# Fitting a nanobody to a bacterial DUF3224 protein

A phenylalanine, its aromatic ring presented from a β-strand, is the landmark of this site on a bacterial DUF3224 domain-containing protein. Isoleucines, a valine and a proline extend the hydrophobic surface, and acidic loops border it. Our binder is a nanobody of 118 residues. All structures and binding effects here come from computation, so none should be taken as an experimental result.

Target sequence: MLGEKKGEMAGTTANKILPAENGSPKIETTAAGAGTLLGVEGMFQATYWARVNADGTVYGECPESGVFMTAEGIATFRANGAGAFTEDGGAKFRGTAYFSAAAPSLAGLNGMCLVYEWDVDGEGNATWDLWEWK

Starting nanobody: QVQLVEYGGGSVQAGGYLRLSCVASGSTDNIDIMGWYRQAPGKERELVASITYFMVTKYADSVKGRFTISRDNAKNTVYLQMNSLKPEDTAVYYCAAKLFGRKNFDYWGQGTQVTVSS

Modelled complex:
């Protein structure tokens, strides 16, 4: 059961081609932007990778290489998702994210399972929306 | 800087087939989309087909089911297999490339002529 929206962010991305795995394309993406998480304003940065599987499906991970930074402190995150690349060069990912918050105002994230929508257009502009999965 | 060179143009009878190729060179590590445009005399240049680094394809309606685009990322080469050619496919065919993060195709080949006679 999906709960309330807990985060809303926007940013930009840059892609770097990685060596293919068994002929399957792979890419690394850096993302940076700003938004809110539990109503707290901050900035995020993340590095994630994505690959096209042999059957054409797309999988990606941010393996503890994400951070949301506030005036009060930080929360780090990991995420994974299933996705698709679009014909204009963008991407869409849907999956789960998990935060480890040091900042007191973000402590409610600890132990929370978040589901997200990550949408990147062909120019590299992205939105990230997150909901609690209760 | 990216340079694009087309190969494989020529003349064929209606109902025939051709295969075009385009080789990219230079700074090729950030090419997002490669594709083919064509321009017939007196007409605007139009998209024929495009393919992303991740193999997502797009086709003009006029060529769907007849043309197939493919891409070899290791060779920085895009191919266009043109089957069931018609006289209306006669045009100069241009290879084009769009970089990651860009809206438009910024790099273009010099074009190759395709002529389909009845």
């Amino acid at each position: 059961m999906l709960g309330e929206k807990k985060g809303e962010m926007a940013g930009t991305t840059a892609n770097k081609i990685l060596p293919a795995e068994n002929g399957s394309p792979k890419i690394e993406t850096t993302a940076a932007g700003a938004g809110t998480l539990l109503g707290v304003e901050g900035m995020f940065q993340a590095t994630y990778w994505a690959r096209v599987n042999a059957d054409g499906t797309v999988y990606g991970e941010c393996p503890e290489s994400g951070v949301f930074m506030t005036a009060e402190g930080i929360a780090t995150f990991r995420a994974n998702g299933a996705g698709a690349f679009t014909e204009d060069g963008g991407a869409k990912f849907r999956g789960t994210a998990y935060f480890s918050a040091a900042a007191p105002s973000l402590a409610g994230l600890n132990g929370m399972c978040l589901v997200y929508e990550w949408d990147v257009d062909g120019e590299g502009n992205a939105t990230w929306d997150l909901w609690e999965w209760k | 800087q990216v340079q694009l060179v087309e190969y494989g143009g020529g003349s064929v009878q209606a109902g025939g087939y051709l295969r075009l190729s385009c080789v990219a060179s230079g700074s090729t590590d950030n090419i997002d989309i490669m594709g083919w445009y064509r321009q017939a005399p007196g007409k605007e240049r139009e998209l024929v087909a495009s393919i992303t680094y991740f193999m997502v394809t797009k086709y003009a309606d006029s060529v769907k089911g007849r043309f197939t685009i493919s891409r070899d990322n290791a060779k920085n080469t895009v191919y266009l297999q043109m089957n069931s050619l018609k006289p209306e496919d006669t045009a100069v065919y241009y290879c084009a490339a769009k970089l990651f993060g860009r809206k438009n195709f910024d790099y273009w080949g010099q074009g190759t002529q395709v002529t389909v006679s009845s």

Numbering runs sequentially along each chain, without an antibody scheme. Every mutation is in the nanobody, and each variant is compared with the parent sequence, the best design up to that point.

## 1. Tyr53 to Arg and Phe100 to Tyr

Tyr53, in CDR2, rests on the target's Ile17 and Pro25, while Phe100, in CDR3, meets target Asn15, Ile17 and Ile27. Predicted binding by the Arg53/Tyr100 variant trails that of the parent. It cannot be placed reliably. Both mutations bring polarity to a largely hydrophobic patch, so either may be responsible.

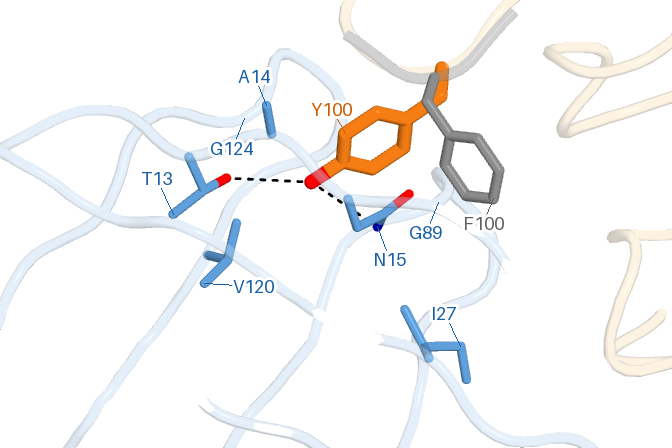
Phe100 to Tyr near target Asn15 and Ile27, with the old side chain gray, the new one orange and target residues blue. Dashes in these pictures mark polar contacts in a single prediction; the text follows the consensus of the predictions, so the two can differ.

## 2. Thr52 to Ala and Gly101 to Asp

Thr52, in CDR2, lies against target Glu87, and Gly101, in CDR3, grazes target Gly122 and Glu123. If you make both mutations, predicted binding goes down. No dependable pose emerges, and we cannot separate the trimming of threonine from the added charge.

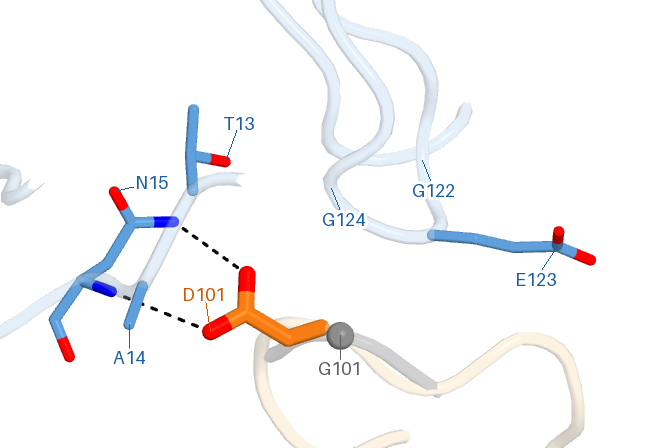
Gly101 to Asp near target Asn15, Gly122 and Glu123.

## 3. Gly101 to Glu

Gly101 has no side chain and only brushes the target's Gly122 and Glu123. Should glutamate be adopted, the target is expected to be held much more tightly. Glu101 contacts target Ala14 and Glu123 and hydrogen-bonds to both the backbone and side chain of target Asn15. Its length probably lets the carboxylate reach donors along this strand. This variant becomes the parent.

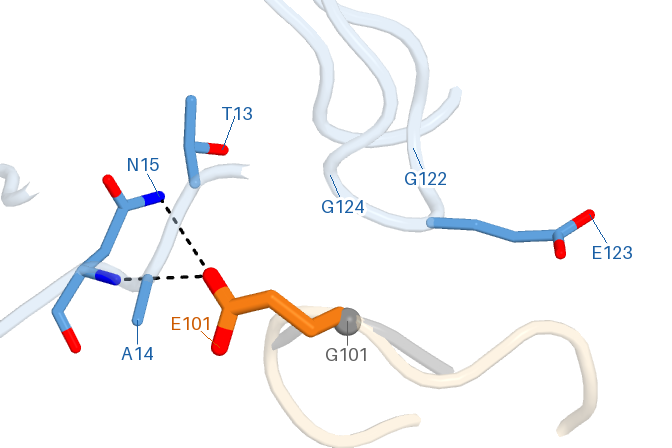
Gly101 to Glu beside target Ala14, Asn15 and Glu123.

## 4. Phe100 to Met and Arg102 to Tyr

Phe100 now touches target Asn15 and Ile17, while Arg102, also in CDR3, skims target Gly122 and Glu123. Following these mutations, the target is predicted to be bound far worse than by the parent. The pose is uncertain. Losing either the flat ring or a positive charge near an acidic loop could matter.

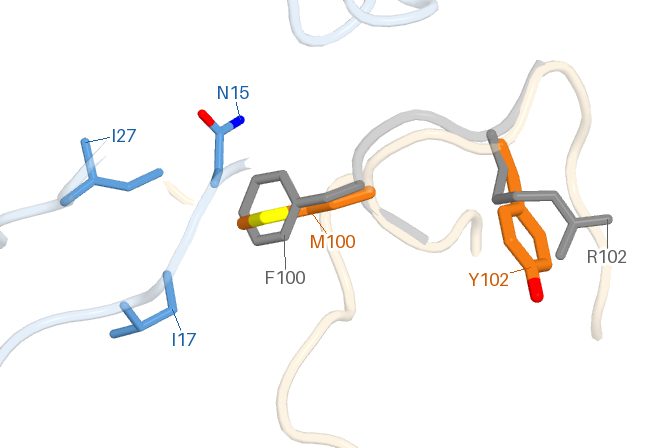
Phe100 to Met and Arg102 to Tyr, with target Asn15, Ile17 and Ile27.

## 5. Thr52 to Asn and Phe100 to Trp

Thr52 contacts target Glu87, and Phe100 contacts target Asn15 and Ile17. Modelled binding by the Asn52/Trp100 variant falls far behind that of the parent. Without a trustworthy pose, we cannot tell whether the amide or the larger ring is at fault.

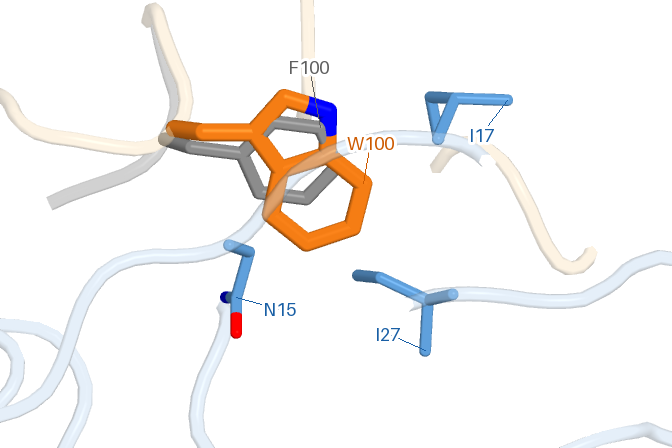
Phe100 to Trp with target Asn15, Ile17 and Ile27.

## 6. Asp32 to Asn and Phe100 to Trp

Asp32, in CDR1, sits at the fringe of target Asp88, Gly89 and Gly122, and Phe100 leans on target Asn15 and Ile17. If you substitute both, computed binding drops. Asn32 hydrogen-bonds to the target's Gly89 backbone, Trp100 additionally reaches target Ile27, and the nanobody's Lys98 moves its hydrogen bond from the backbone of target Gly122 to that of Asp88. These contacts do not explain the decline.

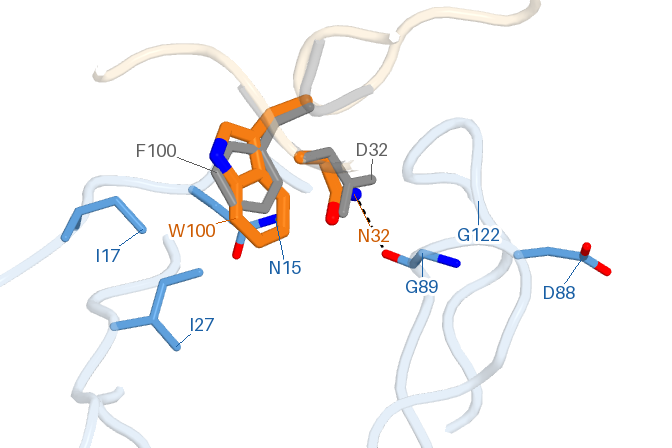
Phe100 to Trp and Asp32 to Asn, with target Asn15, Ile17, Ile27, Asp88 and Gly89.

## 7. Val56 to Asn and Lys98 to Pro

Val56, in CDR2, lies across target Phe85, Thr86 and Glu87. Lys98, in CDR3, hydrogen-bonds to the target's Gly122 backbone. Should both mutations be adopted, the predicted hold on the target is much weaker. The variant finds no convincing placement. Proline cannot donate lysine's hydrogen bond, and asparagine may replace valine's nonpolar surface poorly.

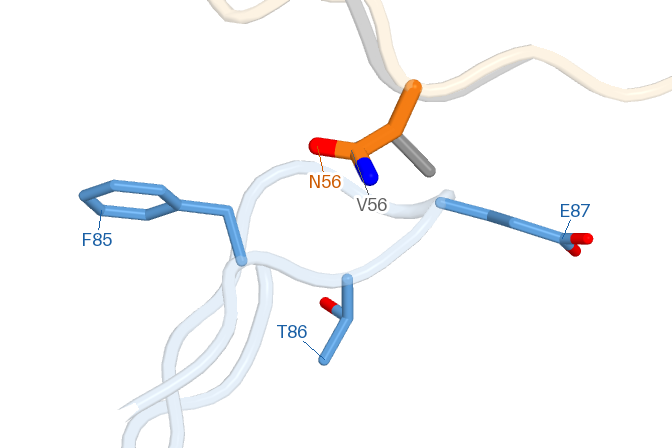
Val56 to Asn, overlaid on the parent's pose, with target Phe85, Thr86 and Glu87.

## 8. Tyr53 to Phe and Val56 to Pro

Tyr53 touches target Ile17 and Pro25, and Val56 spans target Phe85 to Glu87. Following this pair, the target is expected to be bound far less well. The pose is unresolved. Proline might distort the CDR2 backbone, although loss of the tyrosine hydroxyl could also contribute.

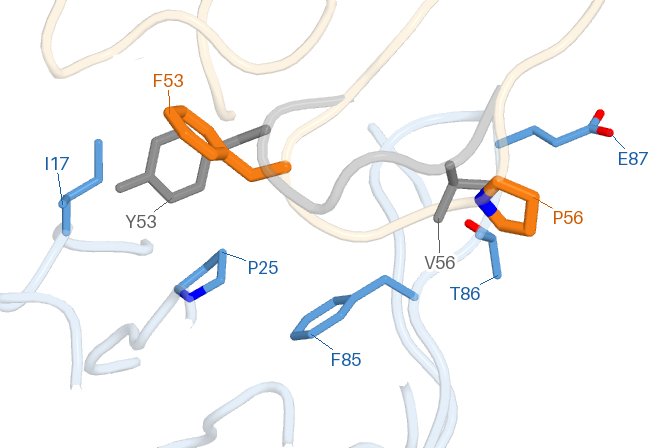
Val56 to Pro and Tyr53 to Phe, overlaid on the parent's pose, with target Ile17, Pro25, Phe85 and Glu87.

## 9. Asn30 to Arg and Arg102 to Phe

Asn30, in CDR1, grazes target Asn15, as Arg102 does target Gly122 and Glu123. Predicted binding by the Arg30/Phe102 variant falls short of the parent's. Both new side chains stay peripheral, while the nanobody's Glu101 loses contact with target Glu123. The cost may therefore be indirect, through a small adjustment of CDR3.

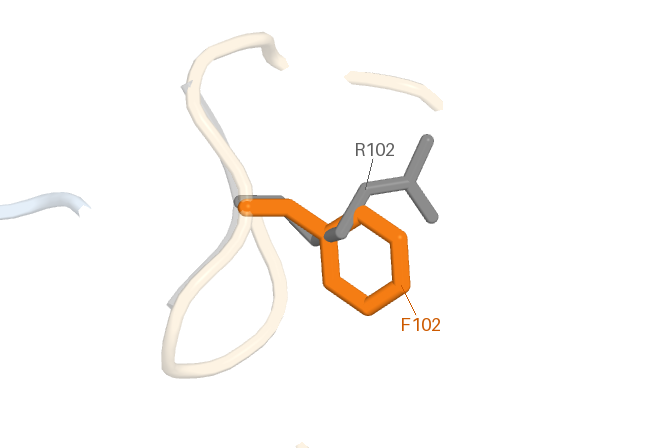
Arg102 to Phe, with no target residue near enough to draw.

## 10. Phe54 to Thr and Phe100 to Trp

Phe54, in CDR2, covers the target's Pro25, Ile27, Val52 and Phe85, while Phe100 meets target Asn15 and Ile17. If you make both mutations, predicted binding goes up. Thr54 keeps only target Val52 and Phe85, Trp100 contacts target Asn15 and Ile27, and the nanobody's Tyr53 also gains Ile27.

Both earlier Trp100 variants retain Phe54, so shrinking position 54 may make room for the larger ring, though neither mutation is tested alone. Both pass into the parent.

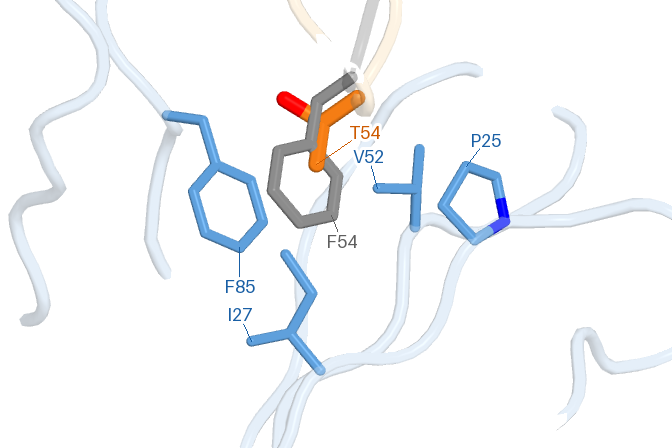
Phe54 to Thr with target Pro25, Ile27, Val52 and Phe85.

## 11. Thr52 to Asn

Thr52 still rests against target Glu87. Should asparagine alone be adopted, the target is predicted to be held far more weakly. No reliable pose shows why, but this mutation is sufficient for a large loss in the present parent.

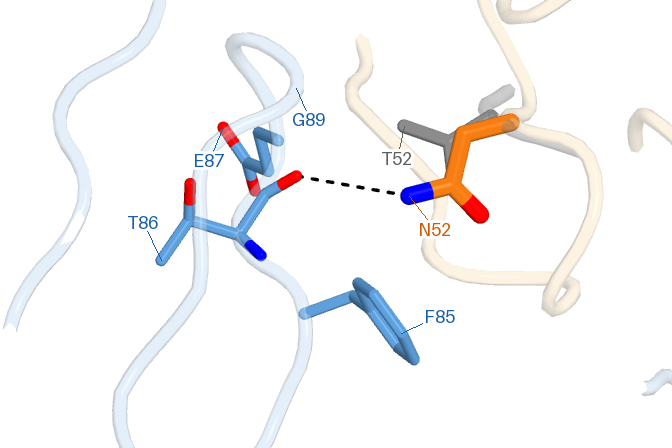
Thr52 to Asn near target Phe85, Thr86 and Glu87.

## 12. Thr52 to Gln and Glu101 to Val

Thr52 touches target Glu87. Glu101 contacts target Ala14 and Glu123 and hydrogen-bonds to the target's Asn15 backbone. Following both mutations, modelled binding is far worse than the parent's. Placement is uncertain. Valine's side chain cannot hydrogen-bond, a plausible cost, but the longer glutamine may also interfere.

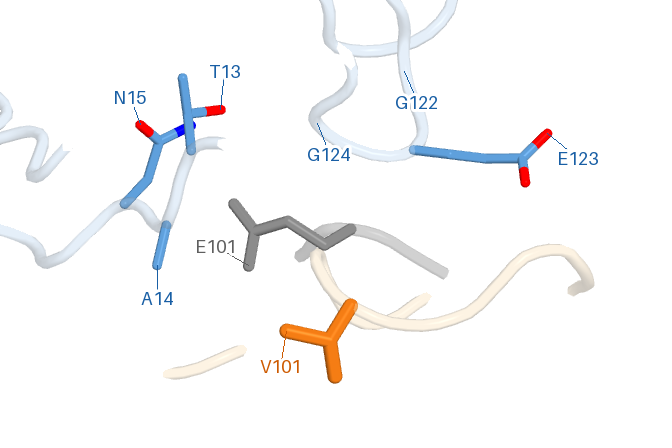
Glu101 to Val, overlaid on the parent's pose, with target Ala14, Asn15 and Glu123.

## 13. Asp29 to Glu and Tyr53 to Arg

Asp29, in CDR1, just reaches target Ile17, whereas Tyr53 lies on target Ile17, Pro25 and Ile27. Computed binding by the Glu29/Arg53 variant trails the parent's by a wide margin, and no pose is credible. As in variant 1, arginine may suit this hydrophobic patch poorly, but it is never tested alone.

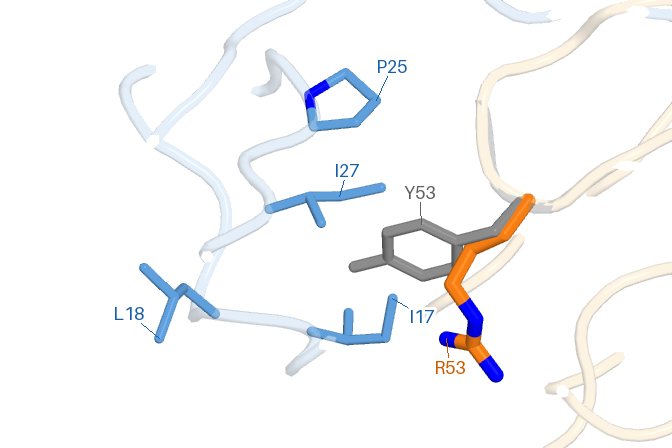
Tyr53 to Arg with target Ile17, Pro25 and Ile27.

## 14. Arg102 to Gly

Arg102 makes only glancing contact with target Gly122 and Glu123. If you reduce it to glycine, predicted binding falls steeply. The variant has no settled pose, and such light contacts do not explain the loss. Arginine may support the shape of CDR3 or attract the acidic target from a distance.

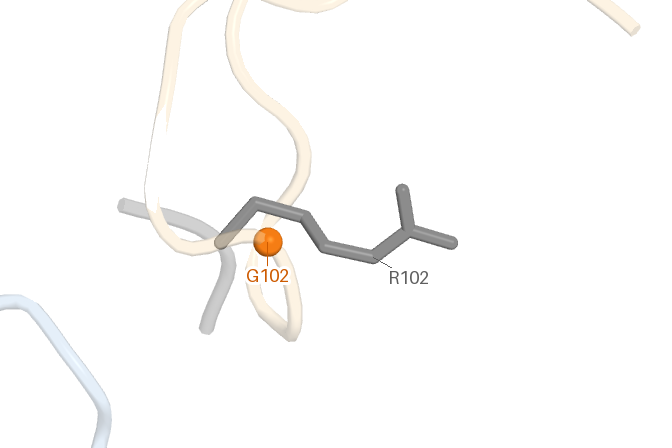
Arg102 to Gly, with no target residue within drawing range.

## 15. Asp32 to Asn and Thr52 to Asn

Asp32 brushes target Asp88 and Gly89, and Thr52 touches target Glu87. Should both asparagines be adopted, the target is expected to be held more tightly. The pose shifts: Asn52 hydrogen-bonds to the backbone of target Phe85 and Thr86, and Lys98 to that of target Asp88, while Asn32 only grazes target Gly89. The nanobody's Asn30 gains target Ile17, Tyr53 trades target Ile17 and Ile27 for Val52, and Thr54 leaves target Phe85.

Compare variant 11, which differs only in retaining Asp32. Removing a negative charge near target Asp88 may permit a pose that suits Asn52. Variant 6 shows that Asn32 does not guarantee a gain. Both mutations join the parent.

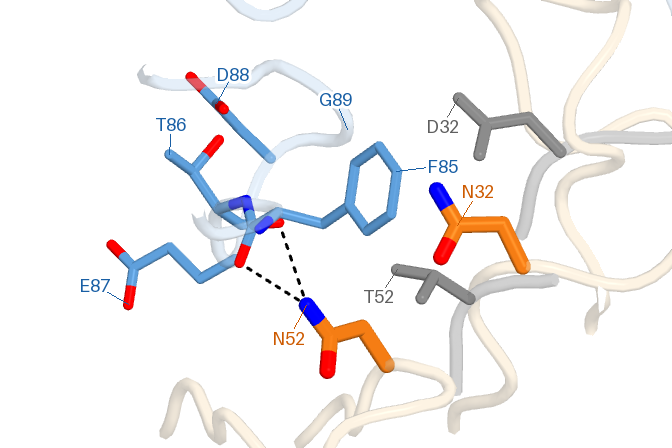
Thr52 to Asn and Asp32 to Asn, with target Phe85, Thr86, Asp88 and Gly89.

## 16. Lys98 to His

Lys98 now hydrogen-bonds to the target's Asp88 backbone. Following its replacement by histidine, the target is predicted to be bound less well. His98 makes no lasting target contact, and the nanobody's Asn30 loses target Ile17. Histidine, shorter and usually neutral, probably cannot match lysine's reach into this acidic loop.

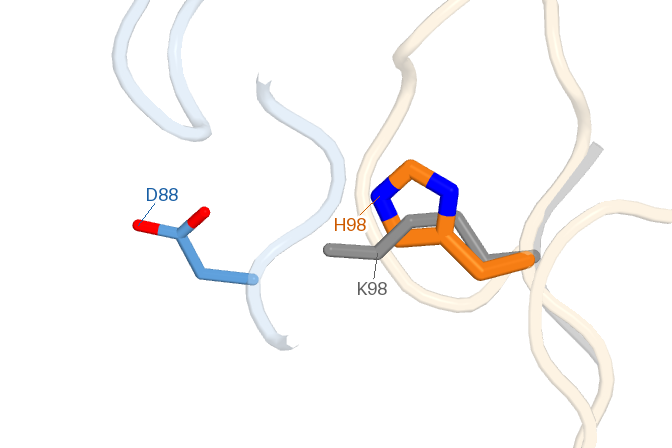
Lys98 to His beside target Asp88.

## What this target wants from a binder

The best design overall is variant 15, carrying Asn32, Asn52, Thr54, Trp100 and Glu101. Its predicted binding far exceeds that of the starting nanobody, with moderate confidence in the modelled interface.

Final nanobody: QVQLVEYGGGSVQAGGYLRLSCVASGSTDNINIMGWYRQAPGKERELVASINYTMVTKYADSVKGRFTISRDNAKNTVYLQMNSLKPEDTAVYYCAAKLWERKNFDYWGQGTQVTVSS

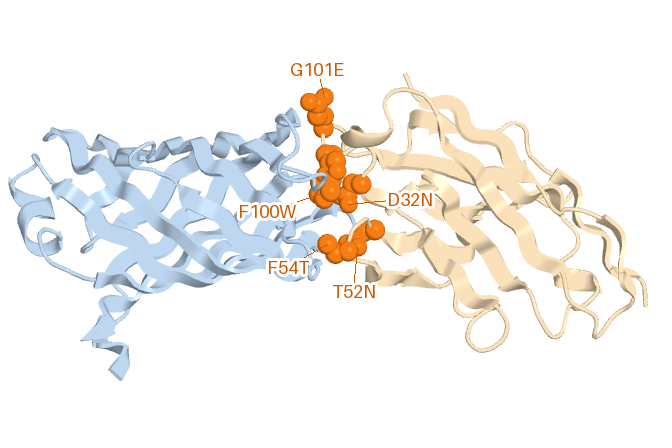
The final complex, with the target pale blue, the nanobody pale orange and side chains that differ from the start as orange spheres.

Over the hydrophobic patch, the predictions favor a large aromatic at nanobody position 100 paired with a small residue at 54. Trp100 covers target Ile17, Pro25, Ile27 and Phe85, much of it Phe54's former ground, and its backbone hydrogen-bonds to target Asn15. Tyr53 adds aromatic contact with target Pro25 and Val52.

Around the patch, they favor polar side chains that reach the target's backbone. Glu101, the clearest single gain, finally bonds to target Ile17. Asn52 bonds to target Phe85 and Thr86, but is favored only alongside Asn32. Lys98 and Lys103 bond to target Asp88 and Glu123 respectively, while the nanobody's Ile33, Val56 and Lys58 lie against the target's Glu87–Asp88 loop.

The predictions argue against replacing Lys98 with histidine, replacing Arg102 with glycine, or introducing Asn52 while Asp32 remains. Arginine at 53 and proline at 56 or 98 also look unfavorable, though that evidence comes only from paired mutations.